Q: The target is a YARHG domain-containing protein from Ciceribacter: MLTIVVPLCAVTSEQVFAQDYDRMSCDELWYERNAIYAAKGYCFKTDRARSVFGRACFPPFGKLTRNETQRVNLIEQWERYYGCR

The starting binder is a nanobody, numbered sequentially along its chain: QVQLVESGGGLVQAGGSLRLSCAASGRTSSIDDMGWFRQAQGKEREFVATILWADGSTYYTNSVKGRFTISRDDATNTVYLQMNSLKPEDTAIYYCAADTDAEREYVVPPEFYDYWGQGTQVTVSS

Computed backbone of the complex, before any changes:
């Protein structure tokens, strides 16, 4: 239910305003990128992602919008720049 | 580099069975997951099934659940796709794919897999 995630999380509004990925830590960038995929029902394979997002898996998978794709690409660029991987 | 070779495709009547094989060679220790995709004439390549190397977890697209089974043989670095109760809509070129990115958190659309086989044709006649 969307209400569980959005209004009672102390950082949800701040996460929206913190779309300045160039000021995020590696952990924050990782979370933001994977949250986009979790919202679209993708199956997670790593223990880290499964522990945070559960087994959110809705085949056929939802398609990322143009905006979501651009955000993922940008987040990945910042992860690479900081050497998060 | 990882090289993938598929085999086992062919022509089969509806309701029949086929078993596809994908033998991996080269730097196989880098494989994180291996799986099968398929592409029907005039359509985009689509995910069919994958198996994770770490814990053996499997994922399937909904249209094949209960009919297809993915398995692996670690001794030979070979992945199998047992296809039962085949339907004409299963007709496609089947591709084996390997993902070597252990940091990628999800099983993903085909554009992110690093290594691909040449494909093997499966044709299901009605």

A: All structures and binding outcomes here are computer predictions, not measurements.

Q: Could V108→G, in CDR3, cost the binder some of its grip?

A: No, the predicted grip tightens, and this candidate becomes the reference. Valine has no lasting target contact, while glycine grazes target F61. Binder P109 now rests against F61, and binder F47 replaces N62 against target P59, though binder E105 stops packing against target T46. Losing the side chain may let the loop settle closer.

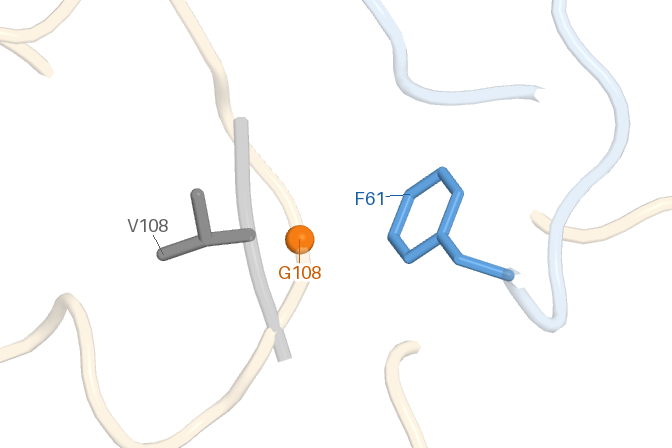
V108→G near target F61, with the old binder overlaid on the new pose: old side chain gray, new orange, target blue. These views use one predicted model apiece and draw its polar contacts as dashes; the description keeps to bonds found in a majority of the models.

Q: What happens to binding with D33→E, in CDR1?

A: It is predicted to stay put, so the reference keeps D33. Aspartate forms a salt bridge with target K45, which the longer glutamate only brushes. That bridge appears dispensable.

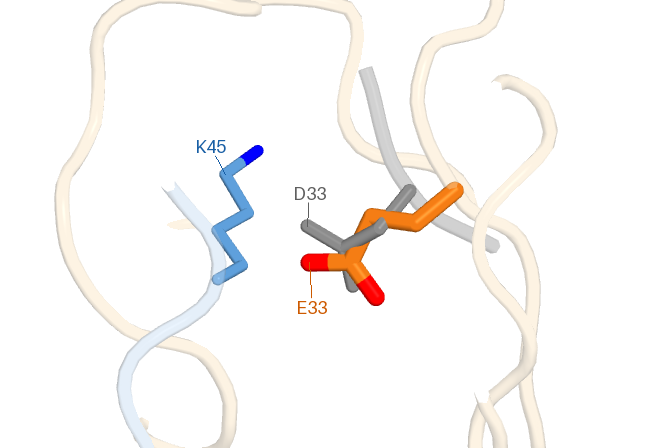
D33→E beside target K45.

Q: Does the CDR3 candidate F112→L bind more tightly or more loosely than the reference?

A: More tightly, by prediction, and it becomes the reference. Phenylalanine skims target Y37, while leucine has no stable contact. Binder E105 regains its packing against target T46, but binder E103 loses its salt bridge to target R85, and binder R104 nears the like-charged target K45. These mixed changes don't clearly explain the gain.

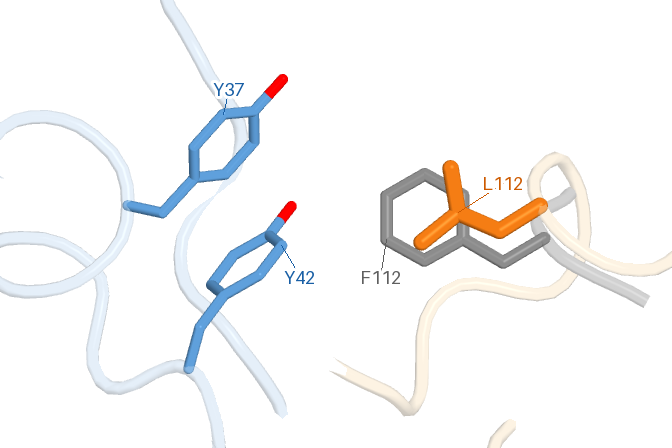
F112→L with target Y37 and Y42.

Q: Could the reversal G108→V weaken the grip?

A: Yes, the predicted grip loosens sharply, and G108 stays. Glycine lightly touches target F61, whereas the valine candidate cannot be placed reliably. The starting binder does dock with valine, so its cost may depend on having L112 nearby.

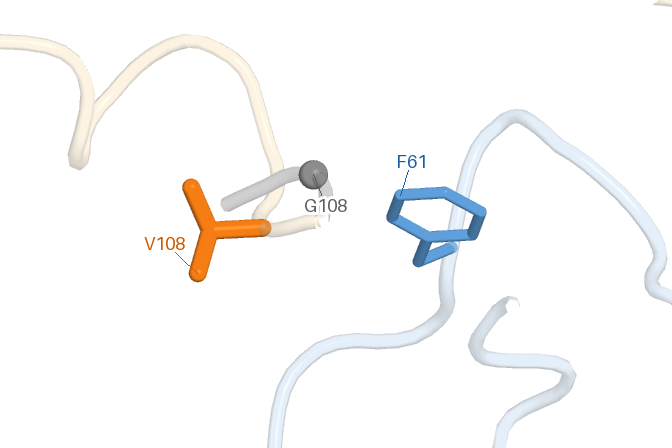
G108→V near target F61.

Q: What does E105→W, in CDR3, do to binding?

A: Predicted binding falls steeply. Glutamate hydrogen-bonds to target W30 and T46, lies against N34, F44 and A49, and pairs backbones with K45. With tryptophan, no trustworthy pose emerges. Its large ring probably cannot fit this niche or replace those side-chain bonds.

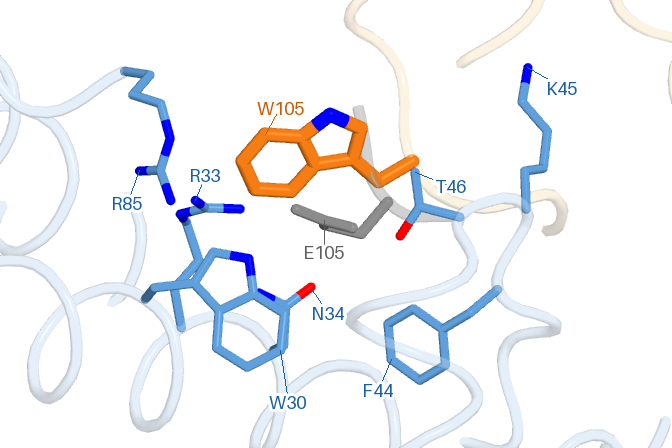
E105→W amid target W30, N34, F44, K45 and T46.

Q: Is binding tighter or looser with R104→F, next door?

A: Looser, in the prediction. Arginine sits near the positive target K45, yet removing that charge brings no benefit. Phenylalanine only grazes target K45 and T46, and binder D101 loses its backbone hydrogen bond to K45, suggesting a disturbed loop.

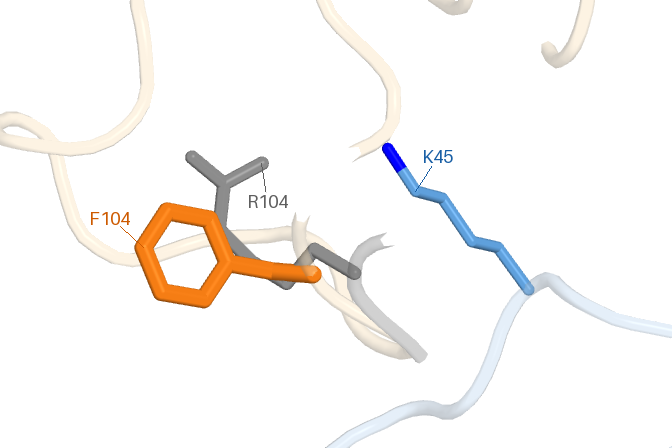
R104→F beside target K45.

Q: Could P109→Y, in CDR3, cost some grip?

A: Yes, the modelled grip loosens. Proline nestles against target Y42 and F61. Tyrosine keeps only Y42, and binder F47 also loses F61. The compact proline ring seems better suited to this aromatic patch.

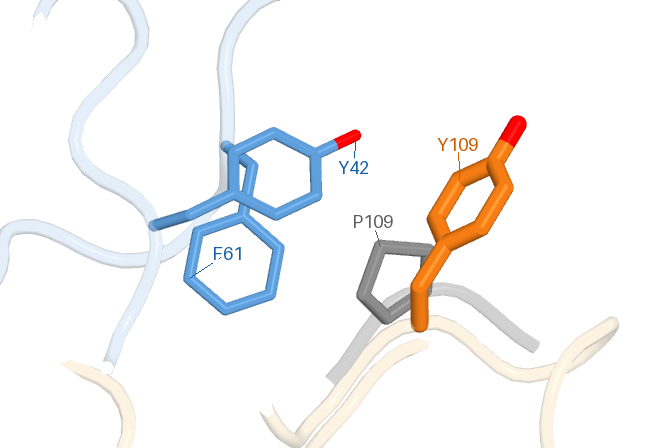
P109→Y with target Y42 and F61.

Q: What happens when L52→P in CDR2 joins R104→S and P109→A?

A: Binding is expected to go down. Proline keeps leucine's packing against target K45, serine skims target K45 and T46, and alanine loses target F61 and hardly reaches Y42. Binder Y106 gains a hydrogen bond to target N34, but binder D33 and D101 lose their bonds to K45, and binder F47 leaves target P59. No single edit can be blamed.

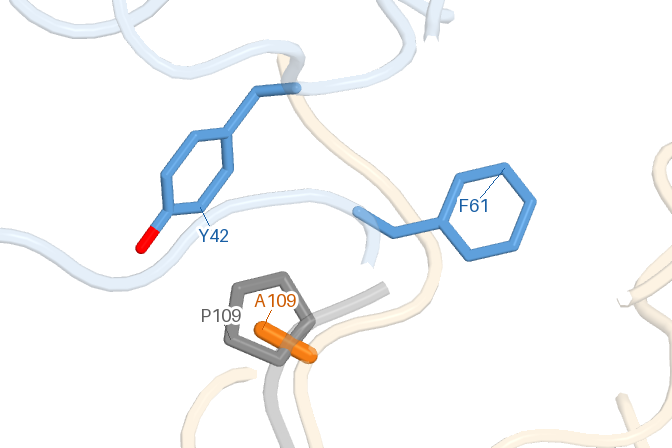
P109→A with target Y42 and F61.

Q: Does the E105→D candidate hold more tightly or more loosely?

A: More tightly, as computed, and it becomes the reference. Aspartate keeps the hydrogen bonds to target W30 and T46 and the backbone pairing with K45. It gives up packing against target F44 but adds a hydrogen bond to N34. The shorter acid seems to fit these polar partners better.

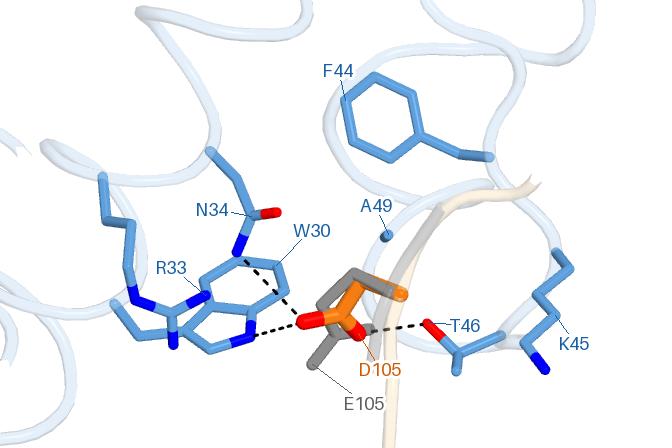
E105→D amid target W30, N34, F44, K45 and T46.

Q: Could L112→N loosen the binder's hold?

A: No, the predicted hold is much as before, and L112 stays. Neither side chain touches the target consistently, which may explain the tolerance. Binder F47 leaves target P59 and binder R104 moves away from target K45, with little net effect.

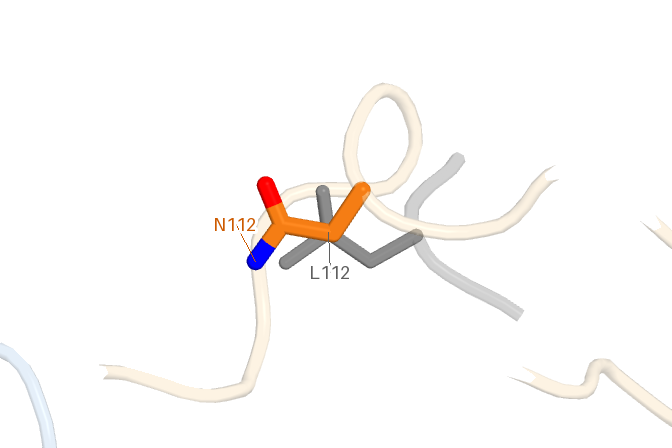
L112→N, with no target residue close enough to draw.

Q: What becomes of binding with A54→S, in CDR2?

A: It is predicted to stay level, and the reference is unchanged. Neither residue has a lasting target contact, so the added hydroxyl apparently finds no partner there.

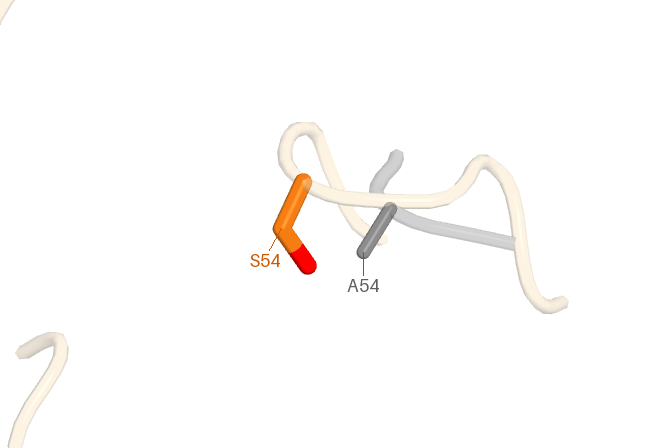
A54→S, with no target residue within drawing range.

Q: Is the CDR3 candidate D99→S tighter or looser than the reference?

A: Neither; it is modelled to bind about as well, and D99 stays. Aspartate makes a salt bridge with target K45, which serine scarcely reaches. Other binder residues, including the acidic D32, also engage that lysine and may make this bridge redundant.

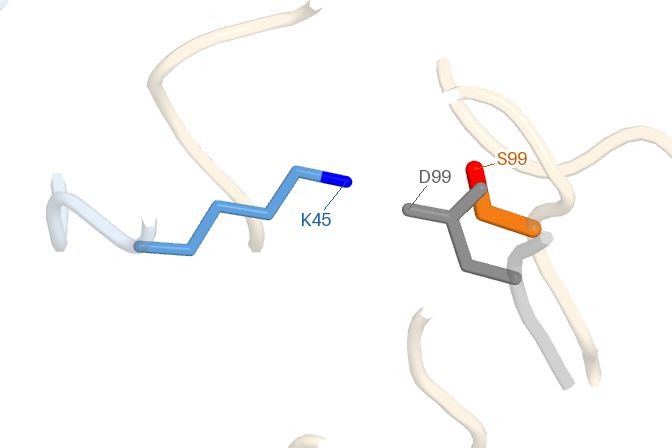
D99→S beside target K45.

Q: Could D101→E, further along that loop, cost any grip?

A: Yes, the grip is predicted to loosen. Aspartate's backbone hydrogen-bonds to target K45, while glutamate merely brushes it, and binder R104 also shifts away from K45. The charge is the same, so local loop geometry is the likelier cause.

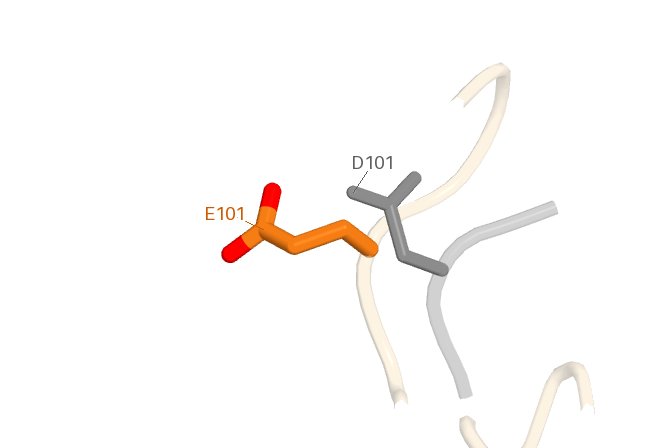
D101→E, with no target residue near enough to show.

Q: What happens to binding with E103→D, also in CDR3?

A: Expected binding is about the same, and the reference stands. Both acids only graze target T46, so their length seems to matter little.

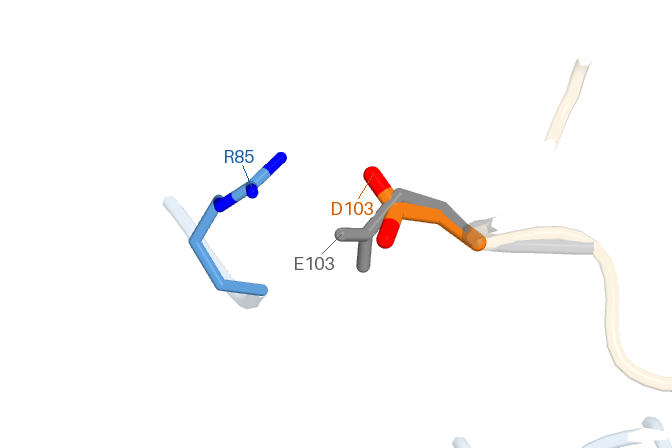
E103→D near target R85.

Q: Does a candidate combining L52→Q, D101→K and V107→I bind more tightly or more loosely?

A: More loosely, by prediction, so the reference takes none of them. Glutamine lies against target K45 as leucine does, and isoleucine, in CDR3, keeps valine's backbone pairing with target C43 and its packing against C43 and K45. Lysine loses the backbone hydrogen bond from position 101 to K45. Elsewhere, binder S57 loses hydrogen bonds to target R50 and R55, and binder F47 leaves target P59. The lost bond at 101 echoes D101→E, making that edit a suspect, though it is not isolated here.

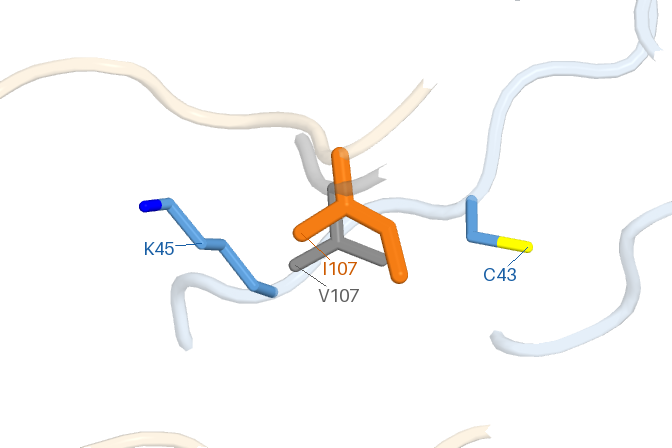
V107→I with target C43 and K45.

Q: Could A54→S, E103→R and V107→N together cost the binder some grip?

A: No, the predicted grip tightens greatly, and this candidate becomes the reference. Serine still has no lasting target contact. Arginine trades a light touch on target T46 for a place near the like-charged target R85. Asparagine keeps the backbone pairing with target C43 and the packing against K45, but no longer packs against C43. Binder L112 now rests on target Y42, while binder D33 loses its salt bridge to K45. These contacts don't explain so large a gain. A54→S alone is neutral, which points toward the other two edits or the combination, without singling out either.

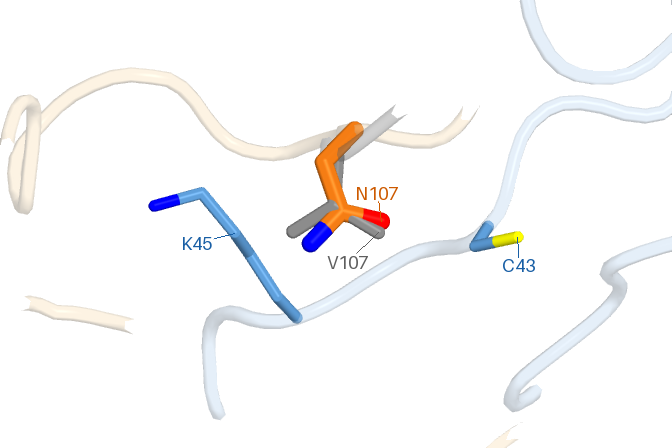
V107→N with target C43 and K45.

Q: What happens to binding with D33→Y, R104→K and L112→M?

A: Computed binding drops sharply, and the reference stays. In the reference, D33 has no stable target contact, R104 hydrogen-bonds through its backbone to target K45, and L112 lies against target Y42. The candidate has no dependable pose, so there are no new contacts to compare, and the loss cannot be pinned on one edit.

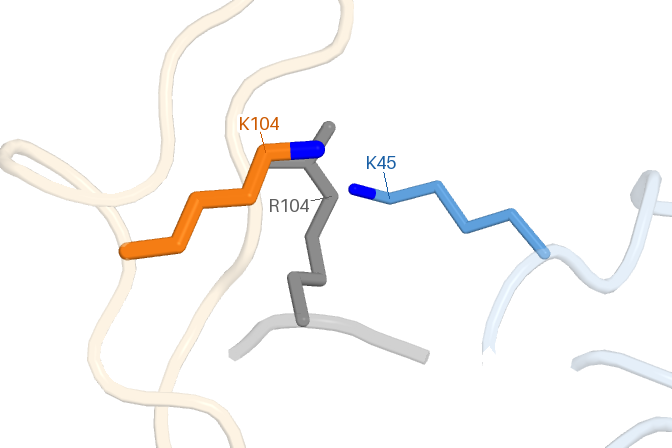
R104→K beside target K45, with the candidate overlaid on the reference's pose.

Q: Which design is best overall?

A: The one carrying A54→S, E103→R, E105→D, V107→N, V108→G and F112→L. It is predicted to bind far better than the starting nanobody, and its interface is modelled with confidence. Its sequence is: QVQLVESGGGLVQAGGSLRLSCAASGRTSSIDDMGWFRQAQGKEREFVATILWSDGSTYYTNSVKGRFTISRDDATNTVYLQMNSLKPEDTAIYYCAADTDARRDYNGPPELYDYWGQGTQVTVSS

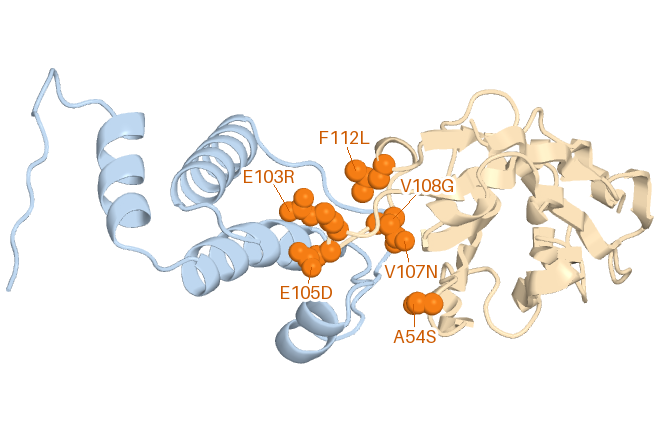
The whole final complex, target pale blue and binder pale orange, with side chains that differ from the start as orange spheres.

Q: What does this target want from a binder?

A: The predictions favor a CDR3 that runs along target C43 to T46, with binder 105 and 107 pairing backbones with target K45 and C43. At binder 105 they favor a short acid that hydrogen-bonds to target W30, N34 and T46. They also favor glycine at 108 and proline at 109, which fits against target Y42 and F61. Leucine beats phenylalanine at binder 112, though asparagine does about as well where tried. Binder R103 and N107 are supported only as part of a combination.

Target K45 is the hub, met by salt bridges from binder D32 and D99, packing from L52 and N107, and backbone bonds from D101, R104 and D105. The bridge from binder D33 or D99 seems individually expendable, whereas every candidate replacing D101 or R104 is predicted to bind more weakly. Binder F47, Y59 and Y106 supply aromatic packing, and binder D55, S57 and T58 engage target R50 or R55, though no edit tests these positions.

The predictions argue against bulky aromatics at binder 104, 105 and 109, valine at 108, and even a slightly longer acid at 101. They give no reason to remove a nearby like charge on sight, since the best design keeps binder R103 near target R85 and binder R104 near target K45.